The site on this peptidase posed a mixed chemical problem. A glycine-rich loop offered mostly backbone and small polar groups, while the neighboring strands and loops set aromatic rings among charges of both signs. An antibody Fv had to accommodate both surfaces at once. All structures and binding effects described here were computed, and none was measured.

Target sequence: MLSEHFSESEMSCHHCGQLPAGGISGVLLDGLERLRTIVGKPIYVTNAYRCPEHNAAVGGVSNSQHVHGTAADIYVDGMGVWELANICKQIFDGVGEYYGQEFVHVDMRDNGNSTGVYLWDDQE

Starting Fv: VH: QVQLQESGAGLVKPSETLSLTCGVAGGSIRKFYWSWIRQPPGKGLEWIGEISSSGIIDYNPSLKSRVTISVDTSKSQFSLKLSSVTAADTAVYYCARNDYISDDSNLIDYWGQGTLVTVSS VL: DIQMTQSPSILSASVGDRVTITCRASQSIYKHLAWYQQKPGKAPTLVIYDASKLQSGVPSRFSGTESGTEFTLTISSLQPDDFATYYCQQAFDPPYTFGQGTKLEIK

Modelled complex:
């Protein structure tokens, strides 16, 4: 377990099965655990670390936070994207609302050091 | 509105180091990537490299042996050093903000006005 | 390195014309293409990102499309302010290379 509720397996790249060389960001994990406490329900991770090869294969930009182990795509059963994102923007540096795919992207692009959130949405 | 301003010497001698600083005003230096791009007179654009506010760096392989980019978040500045310059390094140098609106987009939305650096003996 | 081949190098047109500028990537870059406009003595400005998304403040006469590795910038009815040099840039994998440019001139 990388933290109380988050395992190496769920945070690992779907392609290579590995974590990034420097590990998953501790600031990201702290944010996810804080979120877990606030929502009081399991947080499901659909995507976290993407190795450079996998990231390229799915059309991701090379500077994606997923490549650096600083991002996770998440959902919570019984919570809509808008509701989950509203909580996430109090915790994370970046929050993306993906309504069509029904997940929220969270990242610590500034290592949790920013005063505000970079927020975006995608209806697809 | 974000404003970017390049500063540094406009004339550099061959074999010396070109050094520029970009000041960031009207917005936060955090959460973005910060880029240097150059344009030789009458020619096209060349991406030099970029740095995130947390220190993640990427350089153009053609320049990486000579280039150093750094960021100072406390001063809202980032900088370029290019060593061992020749006349081929004469160009207008732009600093720019790489705004990735989503983690899935990559674009340069703000550019400095540019500063000409001439390499001449 | 991903090479971006832009055509034509020079395009002569009149006010009111529909113009198209093409950029071809040497490999798949998915949607990660931007178009920039540059006027003499000025820095470039962003027109289109993600192949087809219009930057805020850019007139709706500008549009972008993609088909495989081929990308187009279209100006539906050319205005005097649109005479400039246009660059594409791939934004997928560093180095983030630019096309050679297209100079759009008054006929």
């Amino acid at each position: 377990m990388l933290s109380e509720h988050f395992s190496e397996s769920e945070m690992s790249c779907h392609h290579c099965g590995q974590l990034p060389a420097g590990g998953i960001s501790g600031v990201l994990l702290d944010g996810l655990e804080r979120l877990r406490t606030i929502v009081g329900k399991p947080i499901y991770v659909t995507n976290a670390y993407r190795c450079p090869e996998h990231n390229a294969a799915v059309g991701g930009v090379s500077n994606s936070q997923h490549v650096h182990g600083t991002a996770a795509d998440i959902y919570v059963d019984g919570m809509g994207v808008w509701e989950l994102a509203n909580i996430c923007k109090q915790i994370f540096d970046g929050v993306g609302e993906y309504y069509g795919q029904e997940f929220v992207h969270v990242d610590m692009r500034d290592n949790g050091n920013s005063t505000g959130v970079y927020l975006w949405d995608d209806q697809e | 509105q974000v404003q970017l301003q390049e500063s540094g010497a406009g004339l550099v001698k061959p074999s010396e180091t070109l050094s520029l600083t970009c000041g960031v005003a009207g917005g936060s230096i955090r959460k973005f990537y910060w880029s240097w791009i150059r344009q030789p007179p009458g020619k096209g654009l060349e991406w030099i490299g970029e740095i995130s506010s947390s220190g993640i760096i990427d350089y153009n392989p053609s320049l990486k042996s000579r280039v150093t980019i750094s960021v100072d978040t406390s001063k809202s500045q980032f900088s370029l050093k290019l060593s061992s310059v020749t006349a081929a390094d004469t160009a207008v140098y732009y600093c720019a903000r790489n705004d990735y609106i989503s983690d899935d987009s990559n674009l340069i939305d703000y550019w400095g006005q540019g500063t000409l650096v001439t390499v001449s003996s | 390195d991903i090479q971006m081949t832009q055509s034509p190098s020079i395009l002569s047109a009149s006010v009111g014309d529909r113009v198209t500028i093409t950029c071809r990537a040497s490999q798949s870059i998915y949607k990660h293409l931007a178009w920039y406009q540059q006027k003499p003595g000025k820095a470039p400005t962003l027109v289109i990102y993600d192949a087809s998304k219009l930057q805020s403040g850019v007139p709706s006469r500008f549009s972008g499309t993609e088909s495989g590795t081929e990308f187009t910038l279209t100006i539906s009815s050319l205005q005097p302010d649109d005479f400039a040099t246009y660059y594409c840039q791939q934004a997928f994998d560093p180095p983030y290379t630019f096309g050679q440019g297209t100079k759009l001139e008054i006929k």

Residues are numbered sequentially along each chain, not by an antibody scheme. In the starting model, light Tyr30, His32 and Phe92 lay along the target stretch from Ala56 to Ser62. The heavy chain covered the other surface, with CDR-H1 near target Asp110 and Tyr118 and CDR-H3 reaching target Gln65, His105 and Trp120. Each trial mutated the best design so far, the incumbent, and was judged against it.

Trial 1 made heavy I56G, and the predicted effect was negative. In CDR-H2, heavy Ile56 had rested against target His68, whereas the mutant could not be placed on the target with confidence. Glycine removes the side chain and frees the backbone, so it may have loosened the loop. The starting design remained the incumbent.

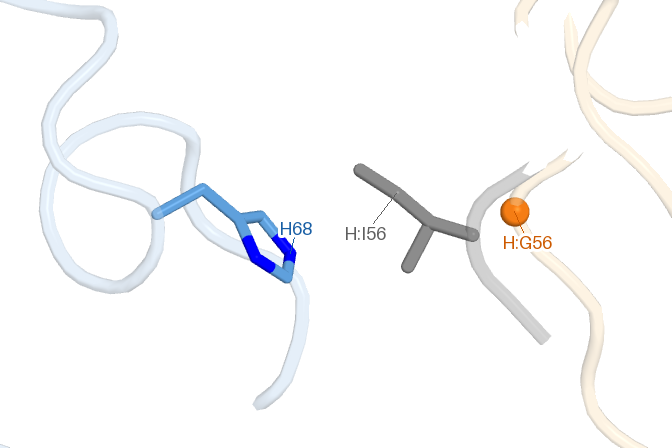
Heavy I56G beside target His68, with the old side chain in gray, the new residue in orange and the target in blue. Each close-up shows one of several predicted models, with close polar atoms joined by dashes; the discussion ignores those that don't recur across predictions.

In trial 2, heavy F32Y/D103Y was predicted to bind far worse. Heavy Phe32 in CDR-H1 had leaned on target Tyr118. Heavy Asp103 in CDR-H3 had hydrogen-bonded to target Ser64 and the Gln65 backbone while fitting against His105 and Trp120. The mutant gave no reliable pose. A tyrosine ring could have been too large for the aspartate's polar niche, but neither mutation was tested alone.

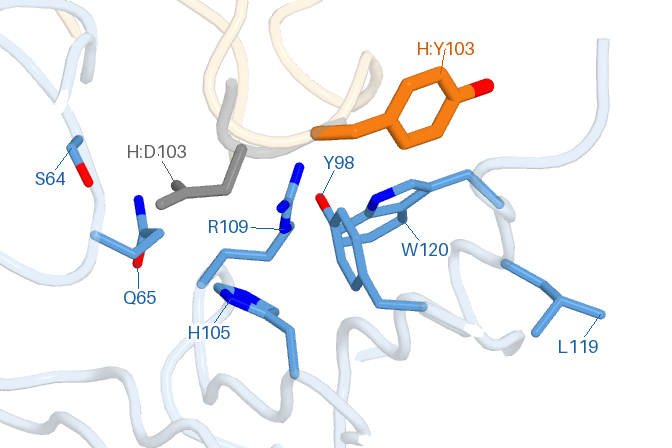
Heavy D103Y among target Ser64, Gln65, His105 and Trp120.

The calculation also disfavored trial 3, heavy D99S/D103E. Heavy Asp99 in CDR-H3 had formed a hydrogen bond with target Tyr118, and the mutant complex was too uncertain to show what replaced it. Glutamate preserved the charge at heavy 103 while adding a methylene. The longer reach may have misplaced the carboxylate, although the serine could equally have been responsible.

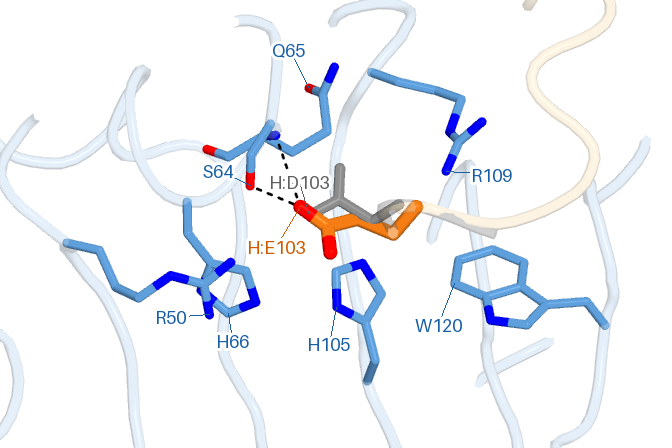
Heavy D103E with target Arg50, Ser64, Gln65, His105 and Trp120.

Light P94Y, in trial 4, was computed to be favorable and entered the incumbent. The CDR-L3 proline had only grazed target Ser62. Tyrosine lay against target Ser62 and Asn63 and made a hydrogen bond to Ser62 through its backbone. Light Tyr96 also gained a hydrogen bond to target Asn63, while heavy Phe32 lost its packing on target Tyr118. Replacing proline supplied both a backbone NH and a broader side chain, which plausibly suited this polar loop.

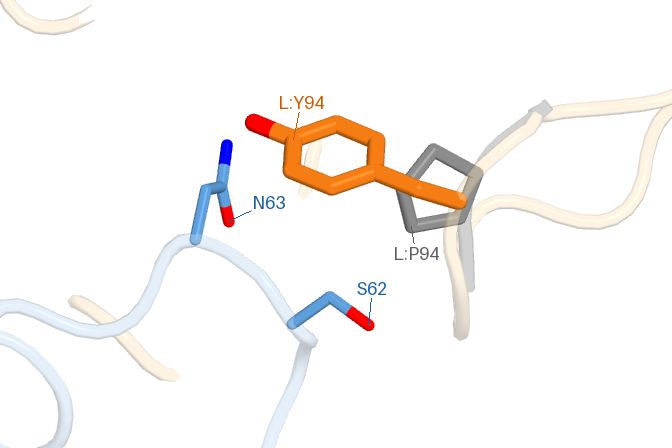
Light P94Y next to target Ser62 and Asn63.

Trial 5, light H32N, left predicted binding about the same and was not kept. The CDR-L1 histidine had bonded to the backbone of target Gly59 and rested on Val61, which asparagine scarcely reached. Elsewhere, heavy Tyr100 gained contact with target Asn63, while heavy Lys31 lost its hydrogen bond to the target Gly116 backbone. Such gains and losses may have offset one another.

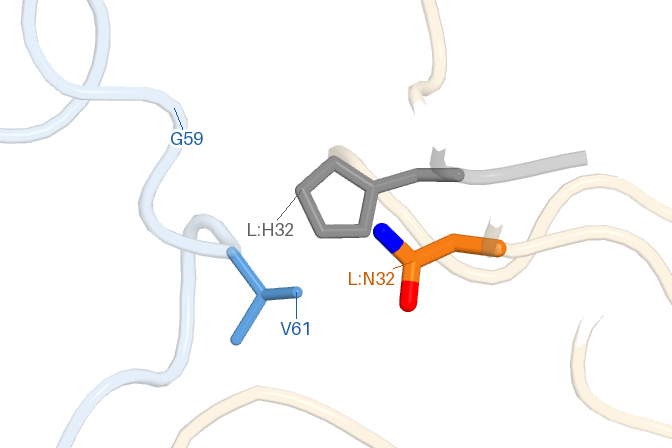
Light H32N near target Gly59 and Val61.

Trial 6 introduced heavy S102W, which was predicted to bind worse. The CDR-H3 serine had sat against target Trp120. Tryptophan kept that contact and added a hydrogen bond from its own backbone to target Tyr98, so the contacts did not explain the decline. Serine stayed in the incumbent.

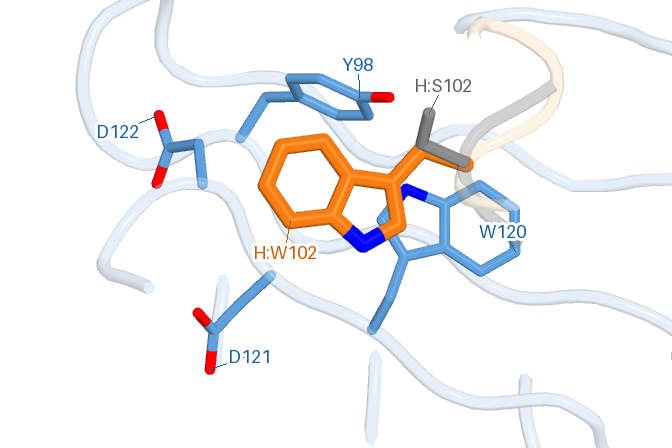
Heavy S102W with target Tyr98, Trp120, Asp121 and Asp122.

For heavy K31I in trial 7, the predicted effect was positive. The CDR-H1 lysine had lain along target Arg109 and Ser114, hydrogen-bonding to Ser114 and the Gly116 backbone. Isoleucine settled instead on target Val117 and Tyr118. The heavy Arg30 backbone gained a hydrogen bond to target Tyr118 as heavy Asp99 lost its own, and heavy Tyr100 engaged target Asn63. Covering a hydrophobic patch was probably worth more than the polar bonds of a flexible lysine. The mutation joined light P94Y in the incumbent.

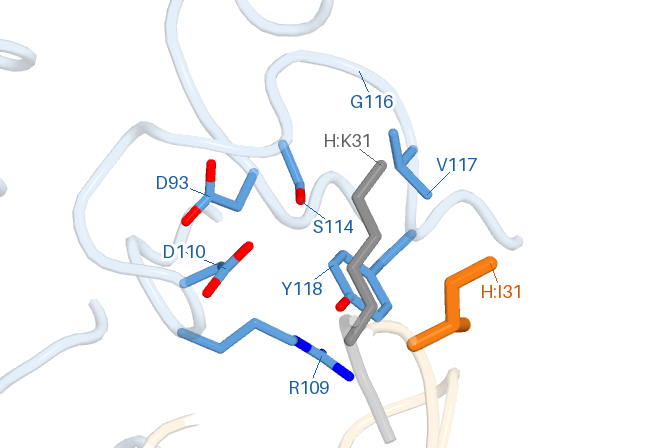
Heavy K31I among target Arg109, Ser114, Gly116, Val117 and Tyr118.

Light F92L was disfavored by the calculation in trial 8. The CDR-L3 phenylalanine had covered target Ala56, Gly59 and Gly60. Leucine kept the main-chain hydrogen bond with target Ser62 but gave up that packing, and a new bond from light Asp93 to the same serine did not make up for the change. Glycines leave their peptide planes exposed, and a flat ring likely covered them better than a branched side chain could.

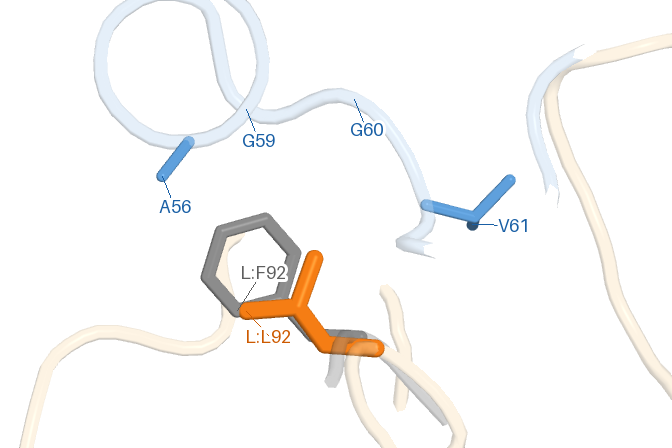
Light F92L beside target Ala56, Gly59, Gly60 and Val61.

In trial 9, heavy S105W was computed to be strongly unfavorable. This CDR-H3 serine had only brushed target Val61, and with tryptophan no dependable complex emerged. Slight contact need not mean spare room: the indole may have crowded the target loop or disturbed CDR-H3 itself.

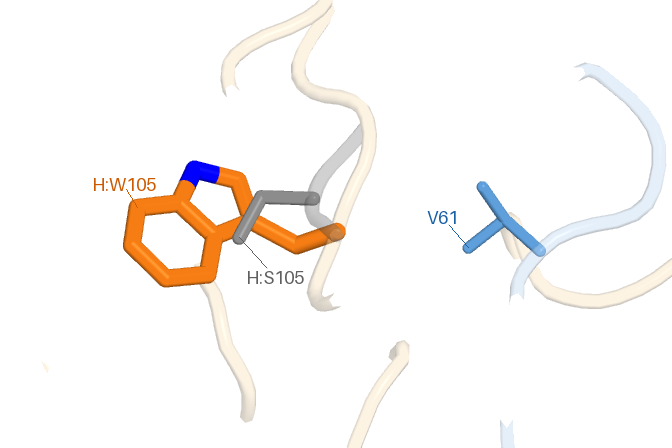
Heavy S105W near target Val61.

Trial 10 combined heavy S102W/light Y96S, with a large negative predicted effect. Heavy Ser102 had touched target Trp120, and light Tyr96 in CDR-L3 had been at the fringe of target Ser62 and Asn63. The mutant's placement was uncertain. Because the tryptophan alone had done less harm, shrinking light 96 probably added to the damage, though that earlier comparison involved a different incumbent.

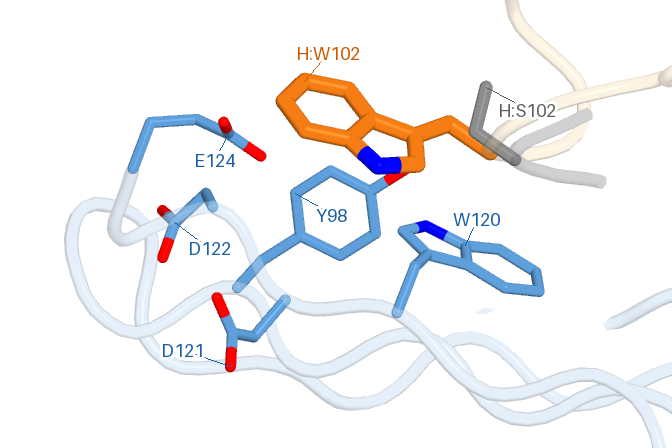
Heavy S102W with target Tyr98, Trp120, Asp121, Asp122 and Glu124.

Heavy I56V, in trial 11, was essentially neutral in the calculation, and the incumbent stood. Unlike isoleucine, valine held no stable contact with target His68 or any other target residue. That contact therefore appeared dispensable. The earlier penalty for glycine more likely reflected the shape or flexibility of CDR-H2, which a beta-branched valine could preserve.

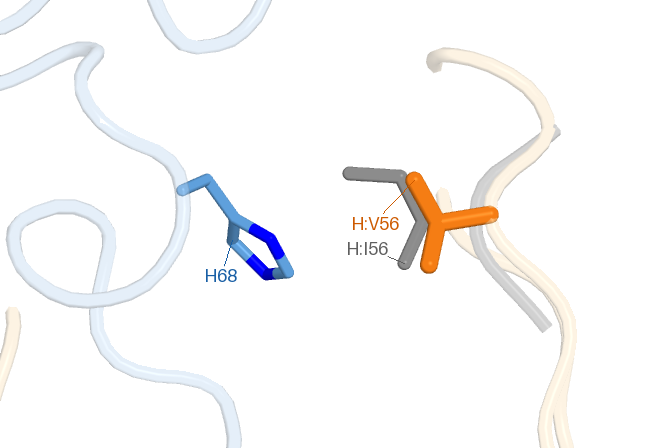
Heavy I56V beside target His68.

Trial 12 made heavy E50L, and the design was predicted to bind far worse. The CDR-H2 glutamate had made only glancing contact with target Asn63, and leucine made none that persisted. The losses lay elsewhere: heavy Asn106 no longer bonded to target Asn63, heavy Ile31 left target Val117, and the heavy Arg30 backbone released target Tyr118. This spread suggested that the glutamate helped organize the binding loops from behind.

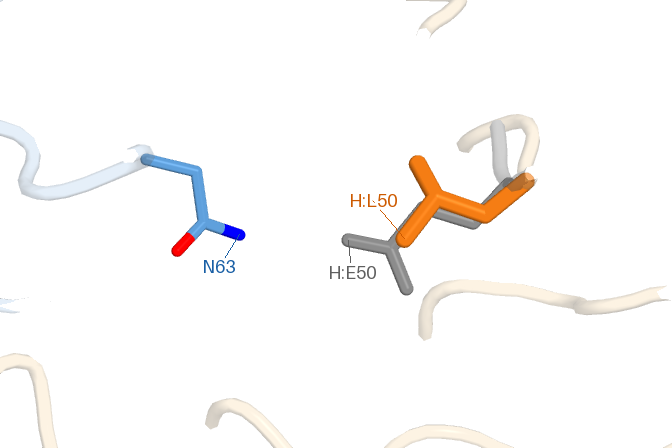
Heavy E50L near target Asn63.

The calculation strongly disfavored heavy S102F/light Y96N in trial 13. Phenylalanine met target Trp120 as serine had, while asparagine lost the tyrosine's tenuous contact with target Ser62 and Asn63. Contacts also shifted in CDR-H1, where heavy Phe32 regained packing on target Tyr118 and heavy Arg30 lost its backbone bond to it. These changes did not account for so large a decline, but as in trial 10, an aromatic at heavy 102 fared poorly alongside a small residue at light 96.

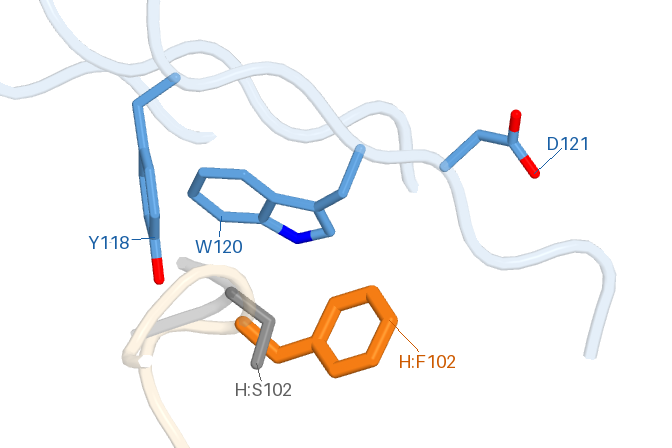
Heavy S102F with target Tyr118, Trp120 and Asp121.

In trial 14, light H32T/F92L was computed to be unfavorable. Threonine lost the histidine's hydrogen bond to the target Gly59 backbone and hardly reached Val61. Leucine retained contact with target Gly59 and Ser62 but not with Ala56 or Gly60. New hydrogen bonds, from heavy Asp104 to target Tyr98 and from light Asp93 to target Ser62, did not rescue the pair. Given trial 8, loss of the phenyl ring could have been enough to explain the result.

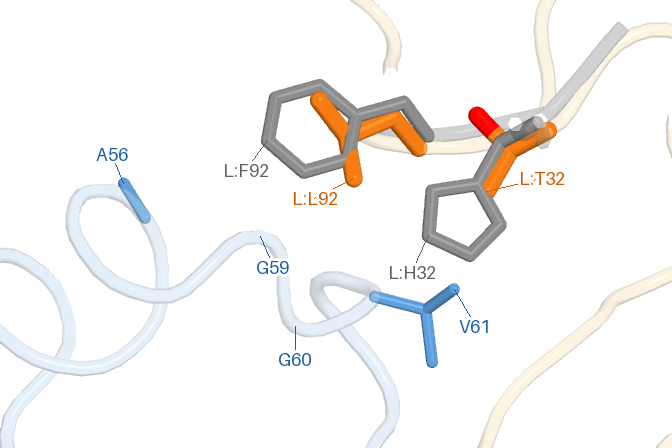
Light H32T/F92L along target Ala56, Gly59, Gly60 and Val61.

Trial 15 combined heavy S102R/light Y96W, with a large positive predicted effect, and both mutations entered the incumbent. Arginine kept the serine's contact with target Trp120, reached the Asp121 backbone with a hydrogen bond and formed a salt bridge with Asp122. Tryptophan packed against target Asn63, which the tyrosine had only skimmed. Heavy Phe32 gained a backbone hydrogen bond to target Tyr118, while heavy Arg30 lost its own, along with its salt bridge to target Asp110.

Arginine plausibly suited this spot because its long stem could lie on the target's indole while its charged tip reached the acid beyond, a pairing unavailable to tryptophan or phenylalanine. The larger ring at light 96 may have closed a gap. Neither mutation was tried alone, so the credit belonged to the pair.

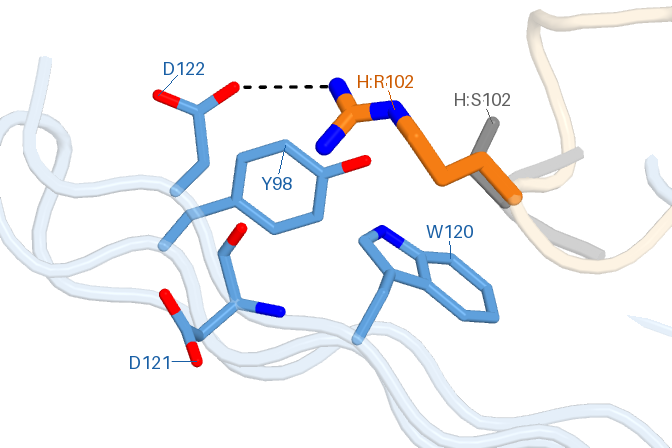
Heavy S102R with target Tyr98, Trp120, Asp121 and Asp122.

Light Y30R/F92Y, in trial 16, was predicted to bind far worse and was discarded. Light Tyr30 in CDR-L1 had hydrogen-bonded to the backbone of target Ala56 and Ala57 and lain against Val58 and Gly59. Arginine kept only the Gly59 contact. Light Tyr92 held the main-chain bond with target Ser62 but covered Gly59 and Val61, leaving Ala56 and Gly60. Heavy Arg30 recovered its salt bridge, yet heavy-chain contacts with target Gln65, Val117 and Tyr118 were lost. A poorer fit at the end of the target helix seemed likely, though the two mutations could not be separated.

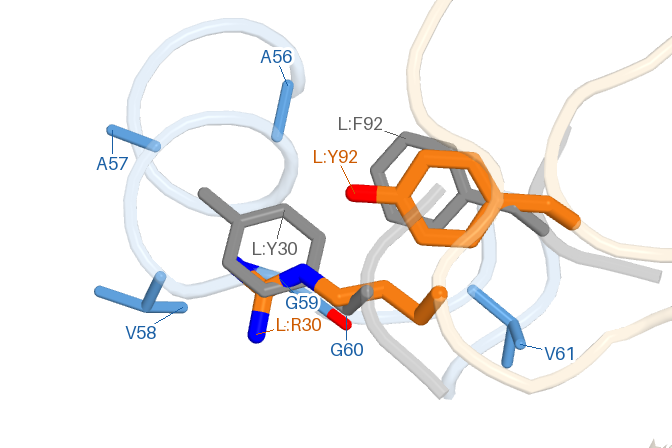
Light Y30R/F92Y along the target stretch from Ala56 to Val61.

The best design overall carried heavy K31I/S102R and light P94Y/Y96W. It was predicted to bind far better than the starting Fv, and its interface was modelled with confidence.

Final Fv: VH: QVQLQESGAGLVKPSETLSLTCGVAGGSIRIFYWSWIRQPPGKGLEWIGEISSSGIIDYNPSLKSRVTISVDTSKSQFSLKLSSVTAADTAVYYCARNDYIRDDSNLIDYWGQGTLVTVSS VL: DIQMTQSPSILSASVGDRVTITCRASQSIYKHLAWYQQKPGKAPTLVIYDASKLQSGVPSRFSGTESGTEFTLTISSLQPDDFATYYCQQAFDYPWTFGQGTKLEIK

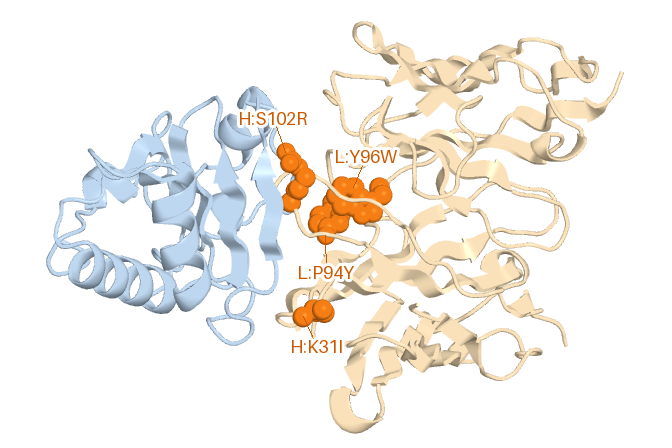
The whole final complex, with the target in pale blue, the binder in pale orange and the side chains that differ from the start as orange spheres.

Along the target stretch from Ala56 to Asn63, the predictions favored aromatic rings supported by backbone hydrogen bonds. Light Tyr30 and Phe92 covered the helix end and the glycines, while light Tyr94 and Trp96 met target Asn63. On the other surface, they favored a hydrophobic side chain at heavy 31 against target Val117 and Tyr118 and, together with light Trp96, a long cation at heavy 102 spanning target Trp120 to Asp122. Heavy Tyr100 and Asp103 held the polar center around target Gln65. Although that aspartate lay near a like charge, target Asp107, both paired trials that replaced it were disfavored.

The calculations tolerated valine at heavy 56 and asparagine at light 32, without gain. They argued against glycine at heavy 56, leucine at light 92, tryptophan at heavy 102, and the light Y30R/F92Y pair, and strongly against combining an aromatic at heavy 102 with a small residue at light 96. They also favored keeping glutamate over leucine at heavy 50 and serine over tryptophan at heavy 105, where residues that hardly touched the target were costly to replace.